Minibinder design against a DUF2383 domain-containing protein

The target is a DUF2383 domain-containing protein from Eubacteriales.

Target sequence: MDETTQLYQFIYENATMGKDTVKHLLTVTEEKEMETLLTDQLSEYSDISEKARKALEQRKVEAQKIGPLTKMSTDLMINFNLIKDRSASHMAEMMTQGSTMGIVEITKQLKDLPNADDSAKRLGNKLLKMEEHNIDQLKAYL

Starting binder sequence: NKEIKAEQKAALIELVKVVEADLGFSRLYRSFHVIFISQAVKDLPDELTEDEIEFAQRIVKELQ

A model of the two together, with the target as the first chain:
Amino acid sequence: MDETTQLYQFIYENATMGKDTVKHLLTVTEEKEMETLLTDQLSEYSDISEKARKALEQRKVEAQKIGPLTKMSTDLMINFNLIKDRSASHMAEMMTQGSTMGIVEITKQLKDLPNADDSAKRLGNKLLKMEEHNIDQLKAYL
Amino acid sequence: NKEIKAEQKAALIELVKVVEADLGFSRLYRSFHVIFISQAVKDLPDELTEDEIEFAQRIVKELQ
Repeated sequence: MDETTQLYQFIYENATMGKDTVKHLLTVTEEKEMETLLTDQLSEYSDISEKARKALEQRKVEAQKIGPLTKMSTDLMINFNLIKDRSASHMAEMMTQGSTMGIVEITKQLKDLPNADDSAKRLGNKLLKMEEHNIDQLKAYL
Repeated sequence: NKEIKAEQKAALIELVKVVEADLGFSRLYRSFHVIFISQAVKDLPDELTEDEIEFAQRIVKELQ
């Protein structure tokens, strides 16, 4: 698998994890301001996920789907954290931790895949900047 | 609260079993699960049996 395909696949996985997490949190959020923030983040993650999927499709590669067991384990992690505290502050803390891990991983991938096409690198940097912006927005809720 | 921790224990053990059934996670998902499981085990010292701790620690090692 070439570096461009690897980078698009990683962007797809990262954005899809963000999308699925935000979708889950929207089912349990009780505050209107958090609901609005999560809806905006859902739109942003969905956009990047779809762009990565389409870029892979144009390269004749079917994006590796997120399997049902992976989604189940991710939902269990969210549920574990929310059993104790479902406040907007706790959700924001969880989301900040997740976005920080996403920043670390996309940064490593961009360094590990230096020969990927500029289009893939631009989408990866878009995801990175989106995660940084999301953290800044979440600070208001901490 | 014993009720909250019992629910957290049940969720953790179910999660570790789901991970055991499918270790083909990508690098991103593996990193998230390693960090989560490692911390969750530390958060439940009185609720997890020795066998449950060993099980979770084995899965963490296999994810790395």

Every structure and outcome described here is a computed prediction rather than a measurement.

1. The first candidate makes two swaps in the binder's second helix, L28H and A40L, and takes a large predicted loss against the starting baseline. Binder Leu28 originally rests against target Asn14, Met17 and Glu105, and binder Ala40 against target Phe80. The candidate cannot be placed reliably, so its contacts are unknown. Histidine may be too polar beside the methionine, or leucine too bulky beside the aromatic ring, but the effects cannot be separated. Neither swap is kept.

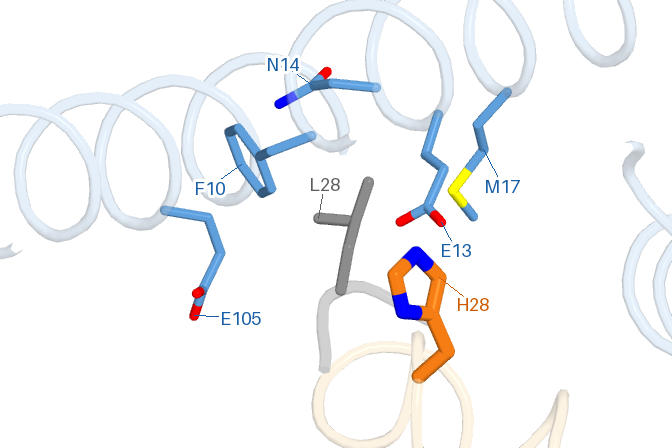
L28H laid onto the earlier design's pose, with the old side chain gray, the new one orange, and target Phe10, Glu13, Asn14, Met17 and Glu105 blue. Only one of the repeated predictions is pictured each time, with dashes for its possible hydrogen bonds; the description keeps to bonds found in a majority of the models.

2. F36Q, also in the second helix, gives a predicted loss. Binder Phe36 lies against target Met77 and Phe80, whereas the glutamine version has no dependable pose. A plausible reading is that, in this baseline, a polar amide gives up hydrophobic contact without enough in return. The baseline stands.

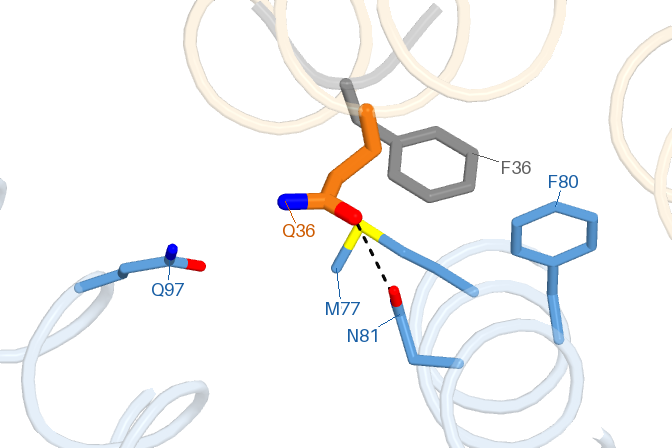
F36Q with target Met77, Phe80, Asn81 and Gln97.

3. Pairing F32A with F36I leaves the prediction about level. Binder Phe32 touches target Met17, Gly98 and Met101, while the alanine touches Met77 and Met101. Binder Ile36 retains the contacts with target Met77 and Phe80. Elsewhere some contacts form and others lapse, including those of binder Ala11 and Leu12 with target Phe80. Neither aromatic ring seems essential when both replacements are nonpolar, but the pair is not carried forward.

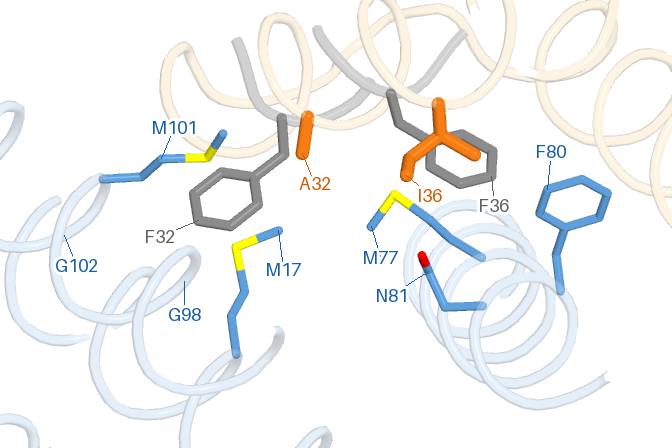
F32A and F36I with target Met17, Met77, Phe80, Asn81, Gly98, Met101 and Gly102.

4. In the first helix, V18Y brings a predicted loss. Binder Val18 sits among target Leu69, Met72 and Ser73, and with tyrosine there the binder's placement becomes uncertain. The large phenol ring may not fit where a compact, branched side chain meets the target helix. Valine stays.

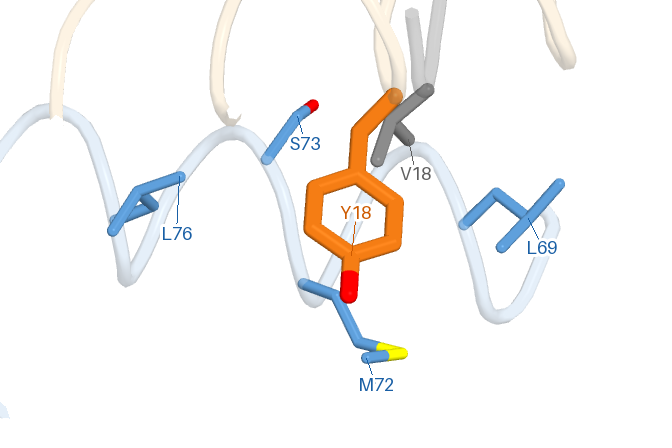
V18Y with target Leu69, Met72, Ser73 and Leu76.

5. The candidate carrying F36S shows a predicted loss. Where the phenylalanine reaches both Met77 and Phe80 of the target, serine reaches only Met77. Binder His33 also leaves that methionine, although binder Phe32 picks it up. The small polar residue probably covers too little of this hydrophobic patch, and the swap is dropped.

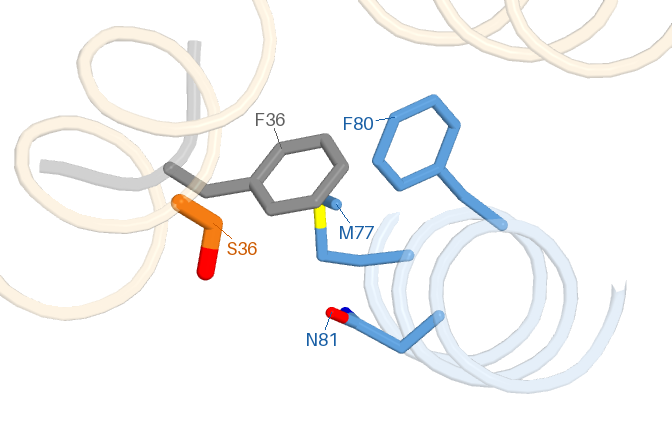
F36S with target Met77, Phe80 and Asn81.

6. L44T, in the loop after the second helix, makes little predicted difference. Binder Leu44 leans on target Phe80, while threonine has no lasting contact with the target. Binder Ala11 also loses target Phe80, and binder Val18 gains target Leu76. The leucine's contact therefore looks dispensable in this baseline, which remains unchanged.

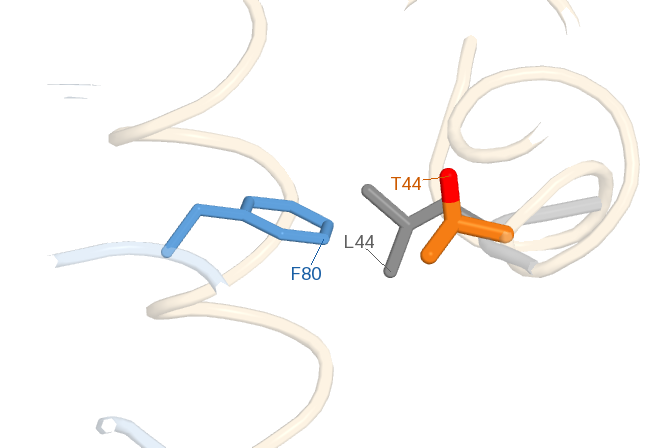
L44T with target Phe80.

7. At the end of the second helix, D43E yields a large predicted gain. Binder Asp43 has no consistent partner on the target, but Glu43 forms a salt bridge with target Lys84. The charge is the same and no other contacts change, so the likely explanation is reach: one extra methylene brings the carboxylate within range of the lysine. This candidate becomes the baseline.

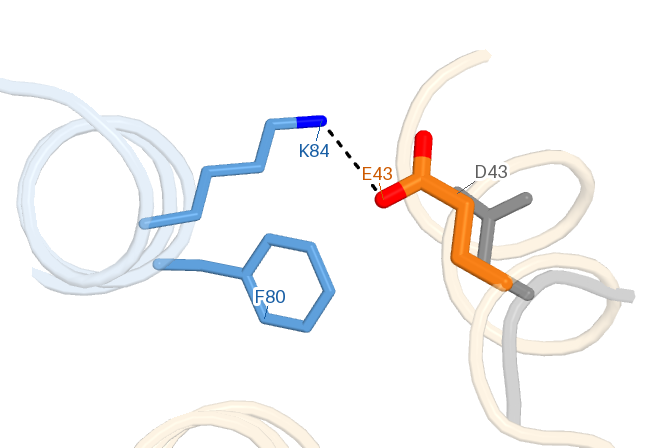
D43E with target Phe80 and Lys84.

8. S26K, in the loop leading into the second helix, produces a large predicted loss. Binder Ser26 hydrogen-bonds to target Glu13, and the lysine lies against the same glutamate and forms a salt bridge with it. Binder Ile35 meanwhile loses target Met101. These contacts do not account for so large a drop, and they show that a new salt bridge need not improve a design. The baseline keeps serine.

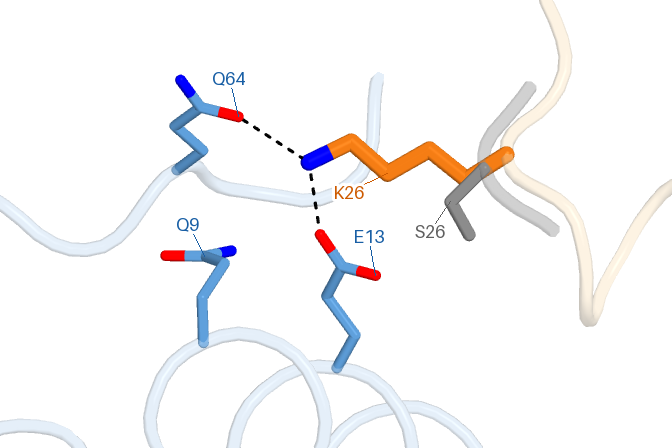
S26K with target Gln9, Glu13 and Gln64.

9. With L15A in the first helix, the result is a predicted gain. Binder Leu15 touches target Ser73, Leu76 and Met77, and alanine keeps the latter two. Binder Leu12, Leu28 and Tyr29 gain target Met77, Met101 and Thr74, respectively, while a few contacts disappear, among them the hydrogen bond from binder Ser26 to target Glu13. The smaller side chain may let the helices settle more comfortably on the target. L15A joins D43E in the baseline.

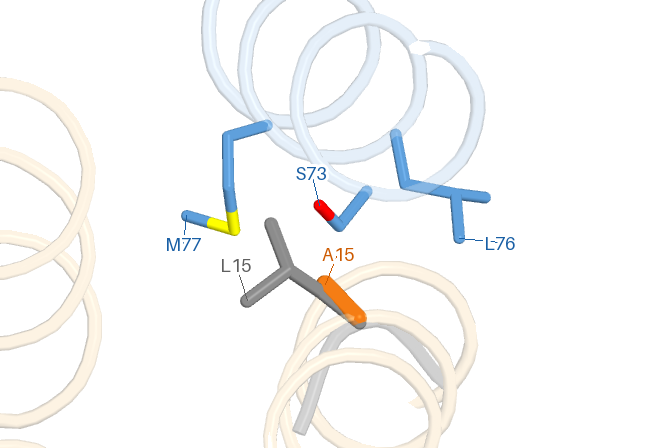
L15A with target Ser73, Leu76 and Met77.

10. R27E and Y29W, early in the second helix, together cause a large predicted loss. Binder Arg27 forms salt bridges with target Glu105 and Asp112, despite lying near target Lys108. The glutamate makes neither bridge and only grazes Glu105. Binder Trp29 keeps the tyrosine's target partners, Met17, Ile66, Thr70 and Thr74, but binder His33 loses its hydrogen bond to the backbone of that last threonine. Charge reversal beside two acidic residues is the likelier cause, though neither swap is tested alone. Both are set aside.

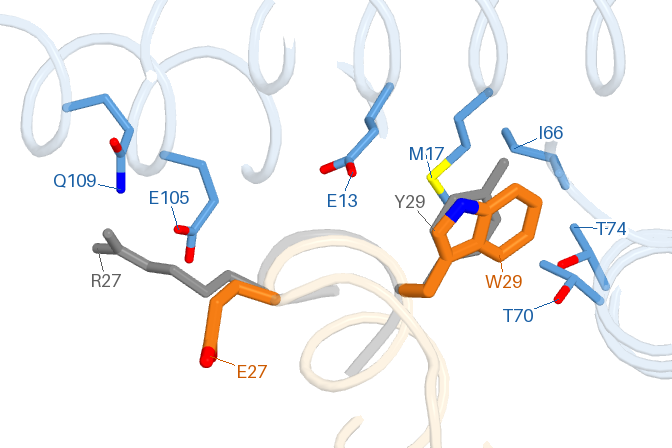
R27E and Y29W with target Glu13, Met17, Ile66, Thr70, Thr74, Glu105 and Gln109.

11. D22L, in the loop between the first two helices, ends in a large predicted loss. Binder Asp22 touches target Leu69, and leucine touches both Leu69 and Thr70, while binder Tyr29 slips off target Thr74. The contacts alone explain little. This loop position may need a small polar side chain to hold its shape or stay solvated. The swap is not adopted.

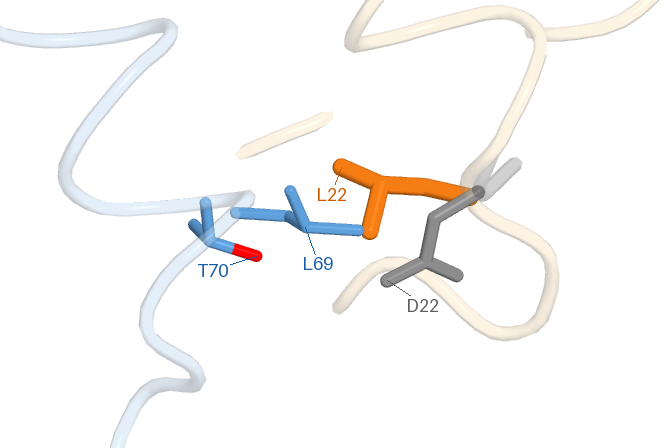
D22L with target Leu69 and Thr70.

12. Combining H33Q and E43W in the second helix gives a large predicted loss. In the baseline, binder His33 hydrogen-bonds to target Ser73 and the backbone of target Thr74, while binder Glu43 rests on target Phe80 and pairs with target Lys84. No trustworthy pose emerges for the candidate. Tryptophan cannot make the salt bridge, and glutamine may not reproduce the histidine's geometry, so either swap or both could be responsible. The baseline holds.

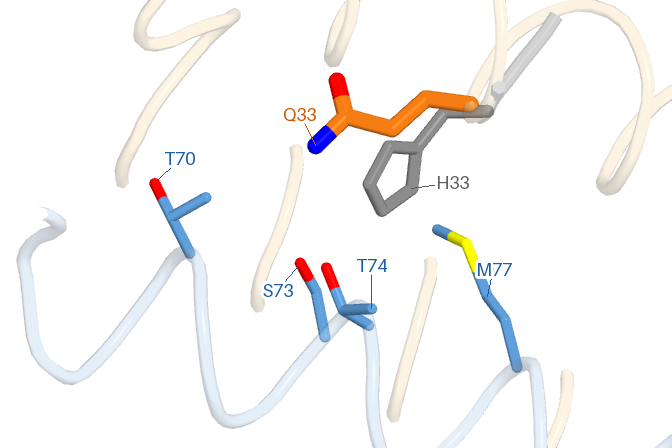
H33Q with target Thr70, Ser73, Thr74 and Met77.

13. Combining D22N in the loop with F36Q in the second helix gives a large predicted gain. Binder Asn22 keeps the contact with target Leu69 and adds a hydrogen bond to target Thr70. Binder Phe36 by now touches target Met77, Asn81, Met94, Gln97 and Met101; the glutamine stays on Met77 and hydrogen-bonds to Asn81. The bond between binder Ser26 and target Glu13 also returns. Each amide thus finds a polar partner beside a hydrophobic one. Since F36Q alone is a loss in candidate 2, either the intervening swaps have changed its surroundings or D22N complements or outweighs it. Neither can take sole credit, and both enter the baseline.

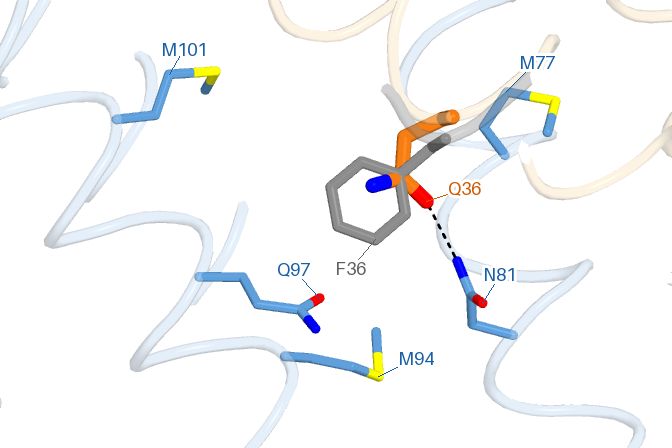
F36Q with target Met77, Asn81, Met94, Gln97 and Met101.

14. S31R in the second helix and L44W in the following loop add up to a large predicted loss. Binder Ser31 touches target Met101 and hydrogen-bonds to target Glu105, whereas arginine keeps only the methionine contact. Binder Trp44 sits on target Phe80 as the leucine does, but neighbouring binder Glu43 loses both that ring and its salt bridge to target Lys84. Binder Ile4 also loses target Ile83. The bulky indole may be crowding this end of the interface. Neither swap is retained.

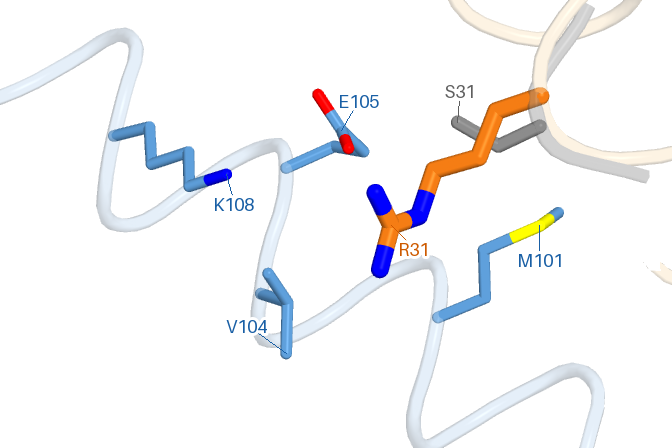
S31R with target Met101, Val104, Glu105 and Lys108.

15. S31R on its own leaves the prediction essentially unchanged. The arginine again keeps target Met101 and gives up the serine's hydrogen bond to target Glu105, so that bond appears to matter little. This points to L44W, alone or in combination with the arginine, as the source of the loss in candidate 14. The baseline retains serine.

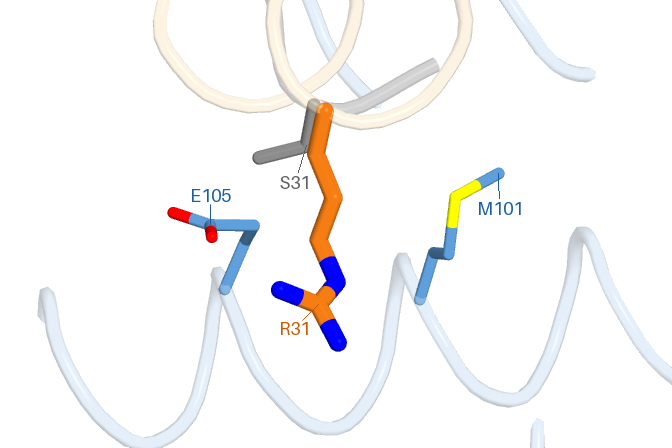
S31R with target Met101 and Glu105.

16. A11T, in the first helix, brings neither a clear predicted gain nor a loss. Binder Ala11 touches target Phe80, and threonine adds target Leu76, while binder Glu43 loses its contact with target Phe80. There seems to be room for a slightly larger side chain but no net benefit, and the swap is left out.

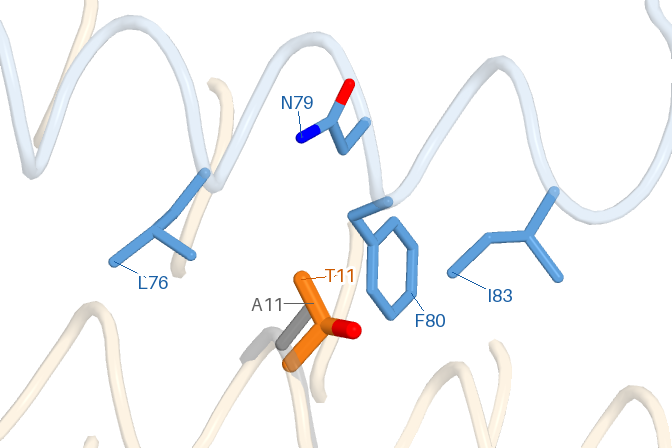
A11T with target Leu76, Asn79, Phe80 and Ile83.

The best design overall is candidate 13, which carries L15A, D22N, F36Q and D43E. It shows a large predicted gain over the start, and its interface is modelled with confidence.

Final binder sequence: NKEIKAEQKAALIEAVKVVEANLGFSRLYRSFHVIQISQAVKELPDELTEDEIEFAQRIVKELQ

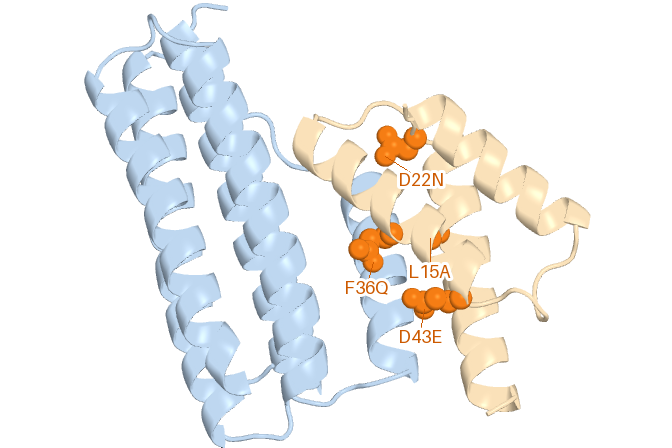
The whole final complex, with the target pale blue, the binder pale orange and the side chains that differ from the start as orange spheres.

The predictions favor a binder that meets the target's hydrophobic stretch of Leu69, Met72, Leu76, Met77 and Phe80 with modestly sized nonpolar side chains. Binder Ala11, Leu12, Ala15, Val18 and Ala40 fill that role, with alanine preferred to leucine at position 15. Binder Leu28, Tyr29 and Phe32 cover the area around target Met17 and Met101, although the ring at position 32 appears replaceable in at least one setting.

Around these surfaces, the predictions favor polar groups of suitable length and charge. The clearest case is a glutamate at binder position 43, long enough to reach target Lys84. Support for the others comes from paired swaps: binder Arg27 facing target Glu105 and Asp112, binder His33 bonding to target Ser73 and Thr74, and amides at binder positions 22 and 36 bonding to target Thr70 and Asn81. Those amides are best carried together, since in the starting design position 36 does better with a nonpolar residue.

The predictions disfavor tyrosine at binder position 18, leucine at 22, lysine at 26, serine at 36 and probably tryptophan at 44. An acid at 27 and tryptophan at 43 are also suspect, as is histidine at 28 paired with leucine at 40. Across these candidates, extra bulk offers little unless, as with binder Glu43, it delivers a matching group to a partner that was out of reach.